Designing a nanobody against an ASCH domain-containing protein

The target is an ASCH domain-containing protein from Pyramidobacter.

Target sequence: MKALSVRQPYAWFIESGEKEVEYRTWKTDYRGDLLICASTNREPGIVEEFGVEGMKQCPAGVAVCVATLADIQPTEGIWGWILKNPRPVEYFPVKGKLHLFEVDDGLIRFSERRCKTPTELEQEPEFD

Starting nanobody, numbered sequentially along the chain: QVQLVESGGGSVQAGGSLRLSCAASGKLLFFKSLGWFRQAPGKEREGVAALRTSDGSTYYADSVKGRFTVSLDNAKNTVYLQMNSLKPEDTALYYCAAIFDEAPNPLNPKFYEYWGQGTQVTVSA

Computed backbone of the complex, before any changes:
């Protein structure tokens, strides 16, 4: 399966459905399922802004979901990758590469995991 | 679902001031581009002011430079537009907008994925 490396928390935002467009300075003719892989480096500030529960949604260095690359639209010198139907996968280690790369389909297992959205974590009551 | 809600619109005389606020359900710091846009009747939506959260850079339309200031209060999870020295030509419906990526042109509305419903600003002569 073709795969794309995305930095956390944005891989979580794609998995949860809150981020529907991924912008890149390059394009592809490929359309279809795309394995979203969390890169080894996270953006700083995830625990501070989303707490420990948010950090649990932000593993690094692993595959996290499959999303359908439905279209790529030009927007003022960059490309908007339209992502549909994110489906979580059981985490497995992935060594990401620049641009699109291949991951063995045999490693991909869809998960029954429910991905909490950033919005849901903000709205959940704080209980012990 | 990300939600943006503008407030602080109203009627004011020319030369007056208003401060618009935009509250968000998602953490605004992780929206790499935040912007204020406006649409007057019969005109296209245009960029007014924008902010990049990565470095705090601000961007303004030529028509508002020196009069408007965009800012982010991360503690309140709110983006503001301070509008001073208002003119009748500033009359419009004002929108808050956001996107998770850095917009190459932060004042271009086509880059923005999430939008508020707008707040009306009316400036009388």
């Amino acid at each position: 399966m073709k795969a794309l490396s995305v930095r956390q928390p944005y891989a979580w935002f794609i998995e949860s459905g809150e981020k529907e467009v991924e912008y890149r300075t390059w394009k592809t003719d490929y359309r279809g399922d795309l394995l979203i892989c969390a890169s080894t480096n996270r953006e700083p500030g995830i625990v501070e802004e989303f707490g420990v529960e948010g950090m649990k949604q932000c593993p690094a260095g692993v595959a996290v979901c499959v999303a359908t690359l439905a279209d790529i639209q030009p927007t003022e010198g960059i490309w908007g990758w339209i992502l549909k139907n994110p489906r979580p996968v059981e985490y497995f280690p992935v060594k990401g590469k620049l641009h699109l790369f291949e991951v063995d389909d045999g490693l991909i297992r869809f998960s029954e995991r429910r991905c909490k959205t950033p919005t849901e974590l903000e709205q959940e009551p704080e209980f012990d | 679902q990300v939600q943006l809600v503008e407030s602080g619109g109203g009627s004011v005389q020319a030369g007056g001031s208003l401060r618009l606020s935009c509250a968000a359900s998602g953490k605004l710091l992780f929206f790499k581009s935040l912007g204020w846009f406006r649409q007057a009747p019969g005109k296209e939506r245009e960029g007014v002011a924008a902010l990049r959260t990565s470095d705090g850079s601000t961007y303004y339309a030529d028509s508002v430079k020196g009069r408007f200031t965009v800012s982010l209060d991360n503690a309140k999870n709110t983006v503001y537009l301070q509008m001073n020295s208002l003119k009748p030509e500033d009359t419009a419906l004002y929108y808050c907008a956001a996107i998770f990526d850095e917009a190459p042109n932060p004042l271009n509305p086509k880059f923005y994925e999430y939008w508020g419903q707008g707040t009306q600003v009316t400036v009388s002569a």

All structures and binding effects here are predicted by computation, not measured in a laboratory.

1. The nanobody's Phe100 rests against target Tyr10, Phe13 and Lys19, and Asp101 forms a salt bridge with that lysine. Asn105 grazes target Glu76, while Tyr114 hydrogen-bonds to the backbone of target Glu18. Do Phe100→Pro, Asp101→Ser, Asn105→Phe and Tyr114→Ser together improve binding? No, the prediction is a large regression, with no reliable placement on the target. Losing both an aromatic ring and a charge pair is a plausible cause.

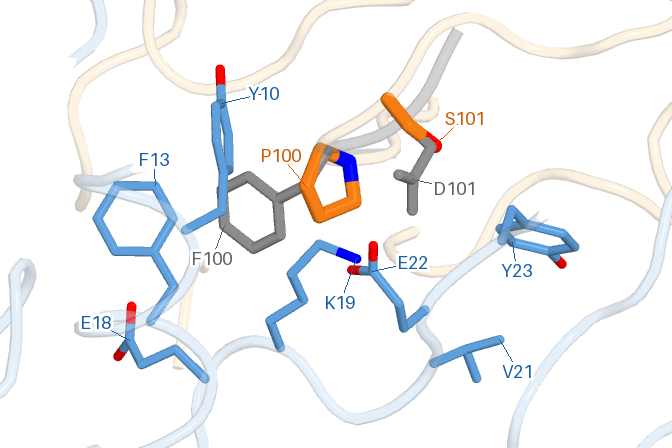
Asp101→Ser and Phe100→Pro overlaid on the earlier pose near target Tyr10, Phe13 and Lys19, with old side chains gray, new ones orange and target residues blue. Dashes in these pictures mark polar contacts in a single prediction; a bond that most other predictions lack is treated as absent in the text.

2. Binder Asp55 makes no lasting contact, Phe100 lies against target Tyr10 and Phe13, and Glu113 hydrogen-bonds to the backbone of target Glu20, despite their like charges. Should we expect Asp55→Ser, Phe100→Trp and Glu113→Lys to keep, gain or lose binding? They are likely to lose a great deal, and no dependable complex emerges. Tryptophan may be too bulky, or Glu113 may be needed.

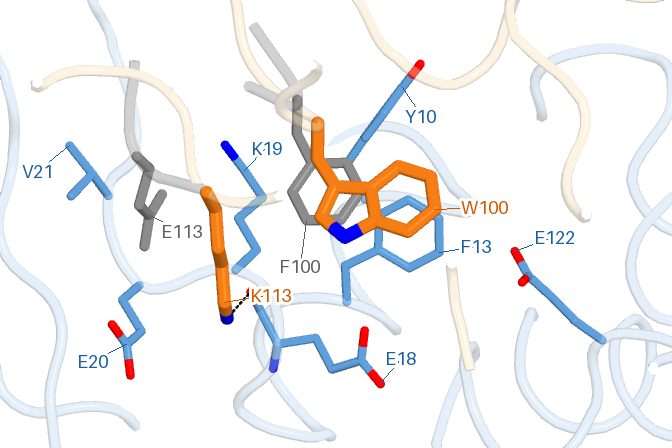
Phe100→Trp and Glu113→Lys near target Tyr10, Phe13 and Glu20.

3. Binder Lys27 lies along target Glu49, Phe50 and Glu122, and Phe100 occupies its aromatic patch. Pro109 has no regular partner, and Lys110 only brushes target Tyr23 and Thr75. What happens to affinity with Lys27→Arg, Phe100→Tyr, Pro109→Glu and Lys110→Asp? Predicted affinity rises sharply, and this variant becomes the parent sequence. Arg27 forms salt bridges with target Glu18 and Glu122. Tyr100 keeps the ring contacts and adds a hydrogen bond to target Glu18, while positions 109 and 110 add no contacts. Better pairing with the target's acids probably helps, though no mutation is tested alone.

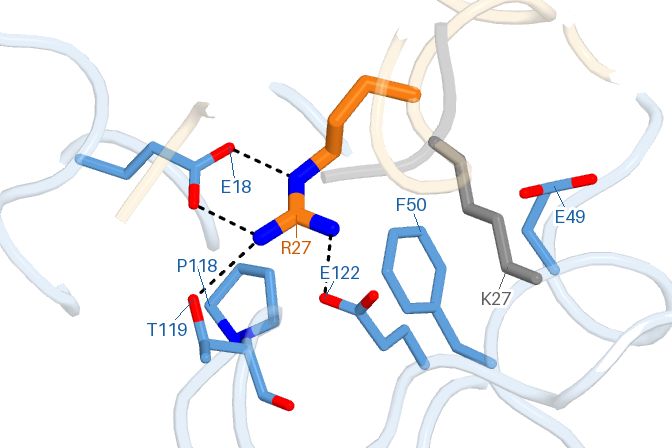
Lys27→Arg among target Glu18, Glu49, Phe50 and Glu122.

4. Binder Asp55 still has no steady partner, and Tyr114 reaches only the backbone of target Glu18. Would Asp55→Ser with Tyr114→Lys make binding worse or better? Better, by prediction, and both mutations enter the parent sequence. Lys114 keeps the backbone bond and adds a salt bridge to target Glu18, while Arg27 gives up that partner and pairs with target Glu49. The binder's Gln1 and Val2 also gain hydrogen bonds. Since Ser55 stays out of contact, the lysine is the likelier contributor.

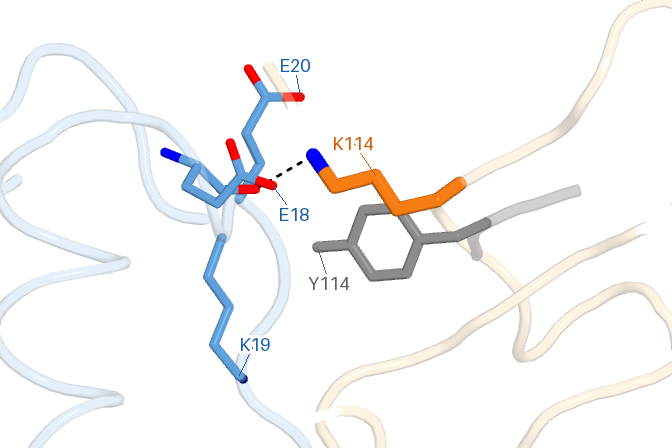
Tyr114→Lys beside target Glu18, Lys19 and Glu20.

5. Binder Arg27 now pairs with target Glu49, Lys32 leans on target Tyr10, and Asn105 and Asn108 both hydrogen-bond to target Glu76. Is the variant with Arg27→Phe, Lys32→Ile, Asn105→His and Asn108→Asp an improvement? No, it is predicted to be much worse, without a convincing binding pose. Removing two positive charges and adding a negative one beside a glutamate probably suits this acidic surface poorly.

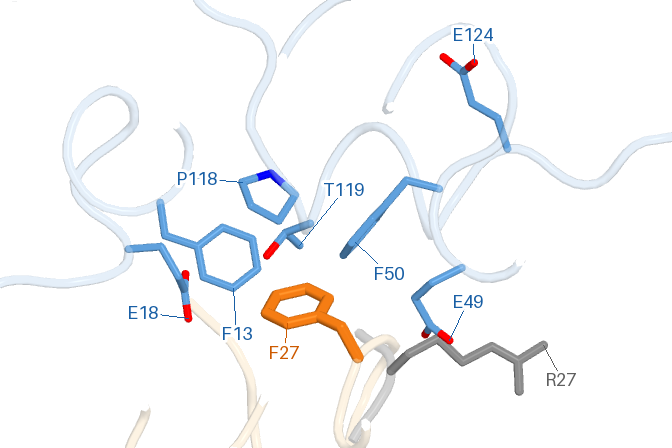
Arg27→Phe near target Glu18, Glu49 and Phe50.

6. Binder Tyr100 hydrogen-bonds to target Glu18, and Glu113 to the backbone of target Glu20. Will Tyr100→Phe with Glu113→Lys keep, gain or lose binding? It is likely to lose binding. Phe100 preserves the packing but lacks the hydroxyl for the hydrogen bond. Lys113 leaves target Glu20 for Val21 and Tyr23, and binder Asp101 loses its bond to that tyrosine's backbone. Relieving a like-charge pairing apparently does not make up for these losses.

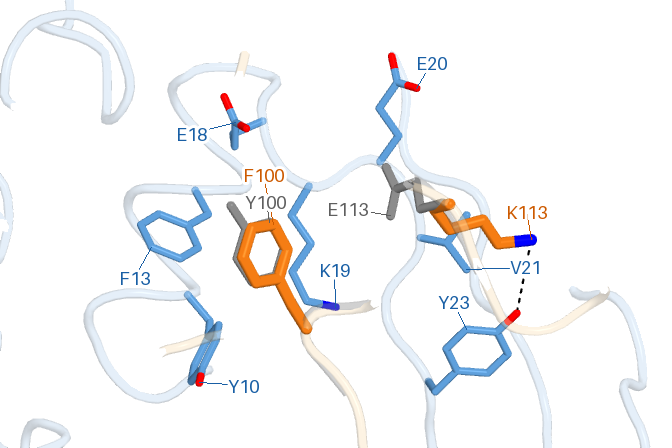
Tyr100→Phe and Glu113→Lys near target Glu18, Glu20, Val21 and Tyr23.

7. Binder Phe30 nestles among target Pro9, Tyr10, Phe13, Gly45, Ile46, Glu49 and Phe50. Arg27 pairs with target Glu49, Lys32 touches target Tyr10, and Ile99 meets target Tyr23. How does affinity respond to Arg27→Ser, Phe30→Leu, Lys32→Arg and Ile99→Phe? Computed affinity falls steeply, and the nanobody shifts position. Arg32 still reaches target Tyr10, but Ser27 forms no salt bridge, Phe99 loses contact, and Leu30 packs only against target Pro9 and Glu49. Leucine probably fills this largely hydrophobic pocket less well than phenylalanine.

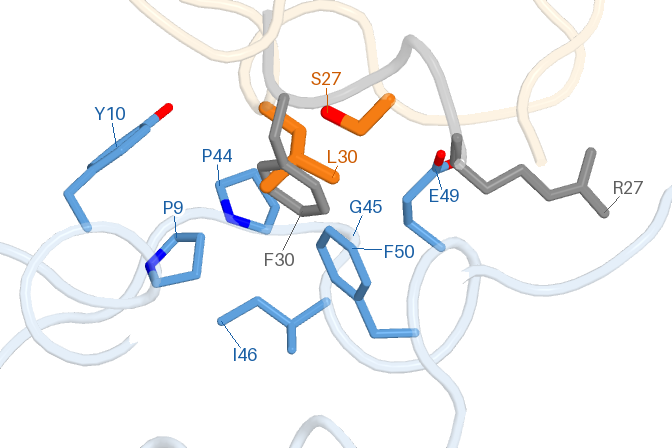
Phe30→Leu and Arg27→Ser near target Pro9, Tyr10, Ile46, Glu49 and Phe50.

8. Binder Phe111 covers target Tyr23, Thr75, Glu76 and Ile78. Phe30 and Tyr100 both touch target Tyr10 and Phe13, and Arg27 holds target Glu49. Would Arg27→Asn, Phe30→Ile, Tyr100→His and Phe111→His make a worse binder or a better one? Far worse, the modelling suggests, and it finds no trustworthy pose. Smaller or more polar replacements for three aromatic residues probably sacrifice too much packing, on top of the lost charge.

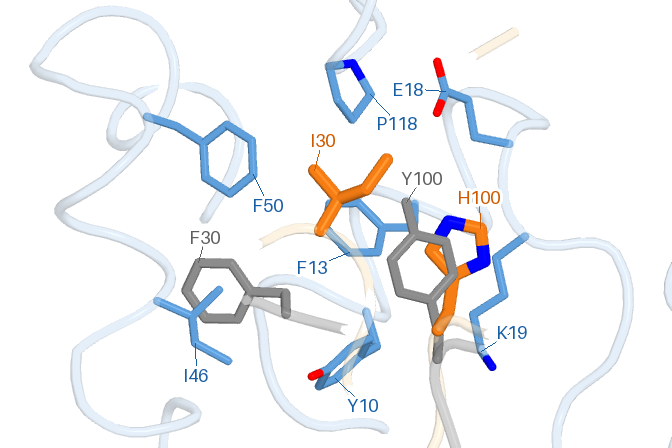
Phe30→Ile and Tyr100→His near target Tyr10, Phe13, Ile46 and Phe50.

9. Binder Arg27 has its salt bridge to target Glu49, and Asp110 hydrogen-bonds through its backbone to target Tyr23. Do Arg27→Lys and Asp110→Glu improve matters? No; predicted binding is about the same, and the parent sequence stays. Lys27 lies along target Glu49, Phe50 and Glu122 without the salt bridge, and Glu110 retains the backbone bond. Both mutations conserve charge, which may explain the tolerance.

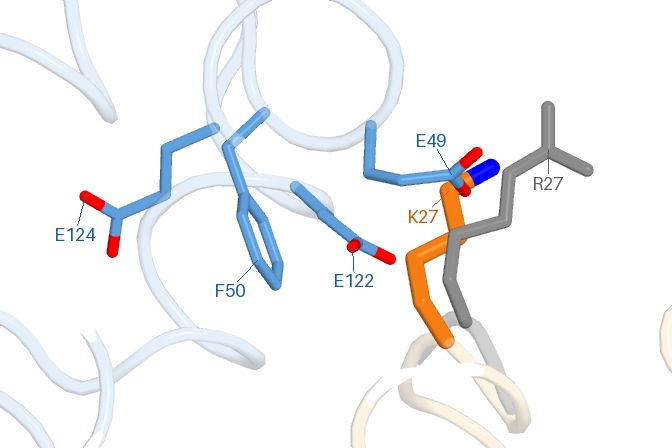
Arg27→Lys near target Glu49, Phe50 and Glu122.

10. Binder Leu29 touches target Glu49, Glu102 skims target Ile78, and Phe111 spans the patch from target Tyr23 to Ile78. Is binding kept, gained or lost with Leu29→Val, Glu102→Lys and Phe111→Val? Much of it is likely to be lost, and the complex cannot be modelled with confidence. Valine probably cannot cover what the Phe111 ring does, although the other mutations may share the blame.

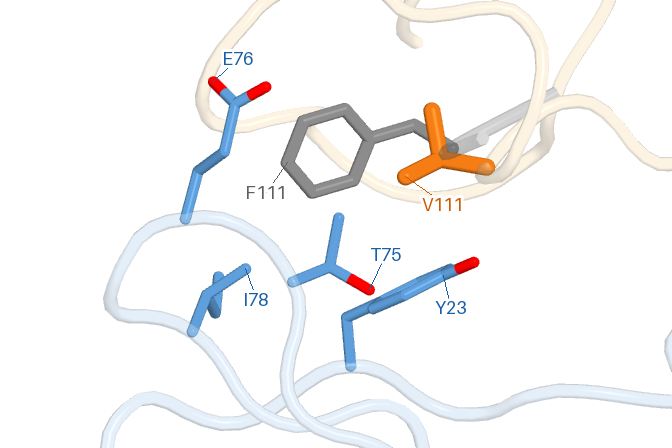
Phe111→Val beside target Tyr23, Thr75, Glu76 and Ile78.

11. The binder's Arg27, Asp101 and Lys114 form salt bridges with target Glu49, Lys19 and Glu18 respectively, and Ile99 touches target Tyr23. What becomes of affinity with Arg27→Lys, Ile99→Leu, Asp101→Ser and Lys114→Tyr? Predicted affinity drops a long way. Lys27 and Leu99 keep their partners, but Ser101 and Tyr114 offer only hydrogen bonds in place of salt bridges. The binder's first two residues lose hydrogen bonds too. The missing charge pairs are the likeliest explanation.

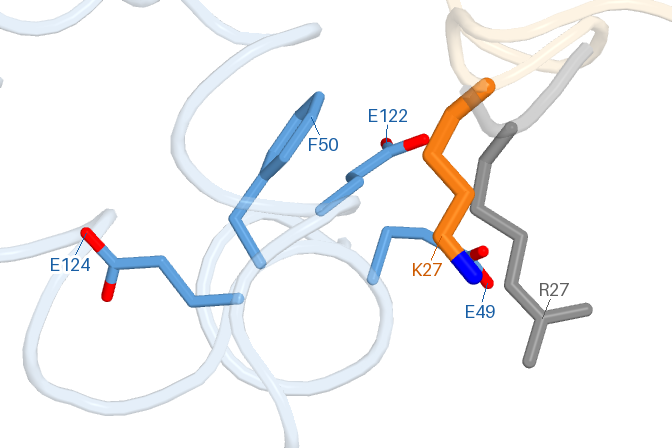
Arg27→Lys with target Glu49, Phe50, Glu122 and Glu124.

12. Again binder Arg27 pairs with target Glu49, and Asp101 with target Lys19. Would Arg27→His and Asp101→His weaken binding or strengthen it? They are expected to weaken it greatly. His27 hydrogen-bonds to target Glu49 and the Gln123 backbone, while His101 merely rests against target Tyr23. Binder Glu113 also lets go of target Glu20. Histidine is mostly neutral, so it probably substitutes poorly in either salt bridge.

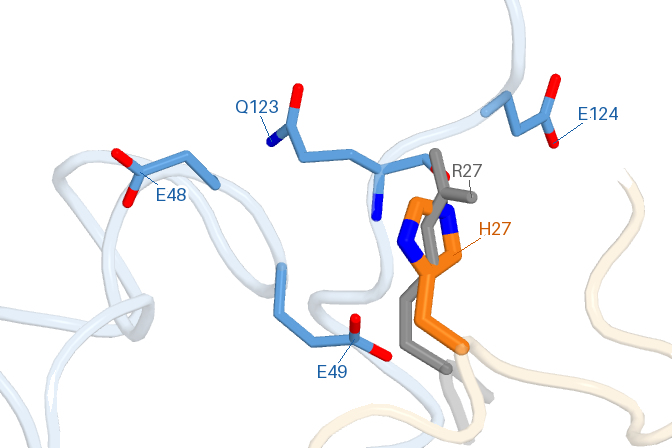
Arg27→His near target Glu48, Glu49 and Gln123.

13. Binder Ile99 and the Asp110 backbone both contact target Tyr23, and Lys114 pairs with target Glu18. Do Ile99→Leu, Asp110→Lys and Lys114→Tyr amount to an improvement? No, a regression is predicted. Leu99 keeps its contact, but Lys110 loses the backbone bond and Tyr114 the salt bridge, although Arg27 takes up target Glu18 again. Trial 11 shares two of these mutations and fares worse, which hints that retaining Asp101 matters.

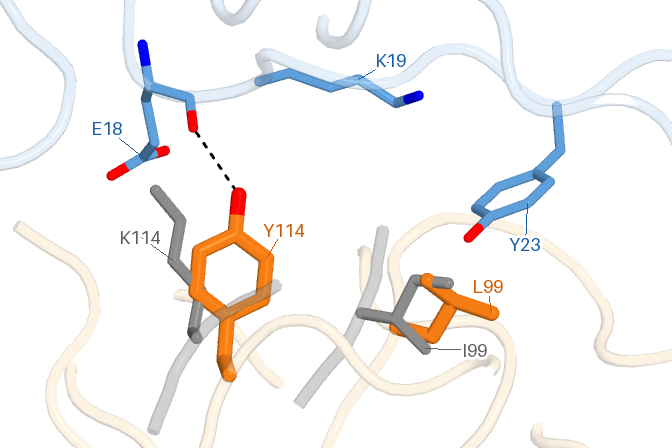
Lys114→Tyr and Ile99→Leu near target Glu18, Lys19 and Tyr23.

14. Binder Ser33 has no consistent contact, Ile99 touches target Tyr23, and Arg27 and Lys114 hold target Glu49 and Glu18. Should Arg27→Lys, Ser33→Pro, Ile99→Gly and Lys114→Tyr keep, gain or lose binding? A heavy loss is likely, with no credible docked arrangement. Besides the charge removed at 114, a rigid proline and a flexible glycine may disturb the shapes of the binding loops.

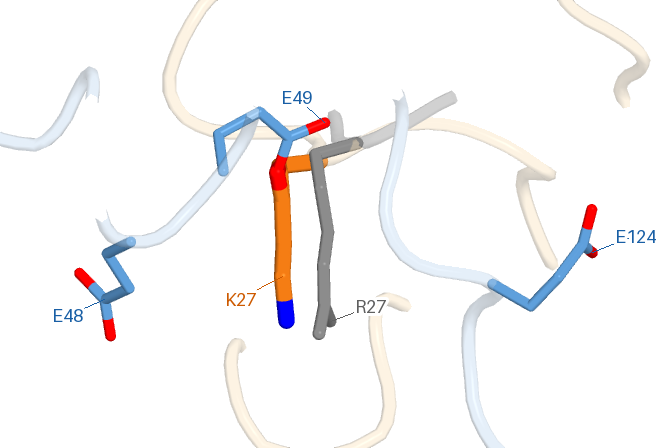
Arg27→Lys beside target Glu48, Glu49 and Glu124.

15. Binder Arg27 pairs with target Glu49, while neither Leu28 nor Ala103 regularly touches the target. What happens to affinity with Arg27→Lys, Leu28→Phe and Ala103→Val? Predicted affinity rises, and all three mutations are kept. Val103 reaches target Ile78, the Lys27 backbone hydrogen-bonds to target Glu49 and Glu122, and Phe30 extends to target Pro44, although Ile99 leaves target Tyr23. Valine's added hydrophobic contact is a plausible contributor. Phe28 stays off the target, so contacts do not explain any part it plays.

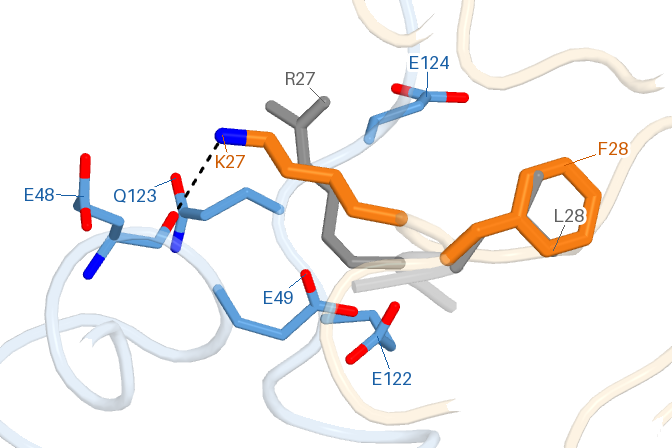
Arg27→Lys and Leu28→Phe near target Glu48, Glu49 and Glu122.

The design from trial 15 is the best overall, with a confidently modelled interface and far better predicted binding than the start. It carries Leu28→Phe, Asp55→Ser, Phe100→Tyr, Ala103→Val, Pro109→Glu, Lys110→Asp and Tyr114→Lys, with position 27 back to lysine.

Final sequence: QVQLVESGGGSVQAGGSLRLSCAASGKFLFFKSLGWFRQAPGKEREGVAALRTSSGSTYYADSVKGRFTVSLDNAKNTVYLQMNSLKPEDTALYYCAAIYDEVPNPLNEDFYEKWGQGTQVTVSA

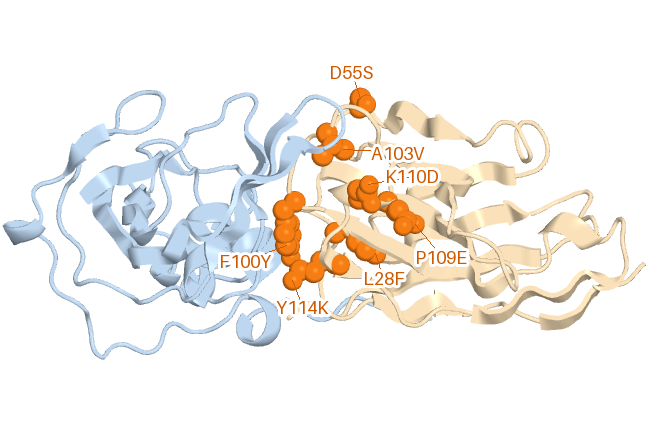
The final complex, with the target pale blue, the binder pale orange and side chains that differ from the start shown as orange spheres.

So what does this target want from a binder? The predictions favor three aromatic anchors: Phe30 in the pocket lined by target Pro9, Tyr10, Phe13, Ile46 and Phe50; Tyr100 against target Tyr10 and Phe13, with its hydroxyl reaching Glu18; and Phe111 across target Tyr23 and Ile78. A small hydrophobic residue at binder position 103 appears to extend that last patch.

Around these anchors, they favor specific polar pairings: lysine or arginine at 27 near target Glu49, lysine at 114 for target Glu18, aspartate at 101 for target Lys19, and asparagines at 105 and 108 for target Glu76. An acidic residue at 110 also accompanies the best predicted binding.

They disfavor shrinking the anchors, neutralizing positions 27, 101 or 114, and adding positive charge indiscriminately: both variants with lysine at 113 fare worse, despite the nearby target Glu20. Because every trial combines mutations, each of these preferences remains an inference.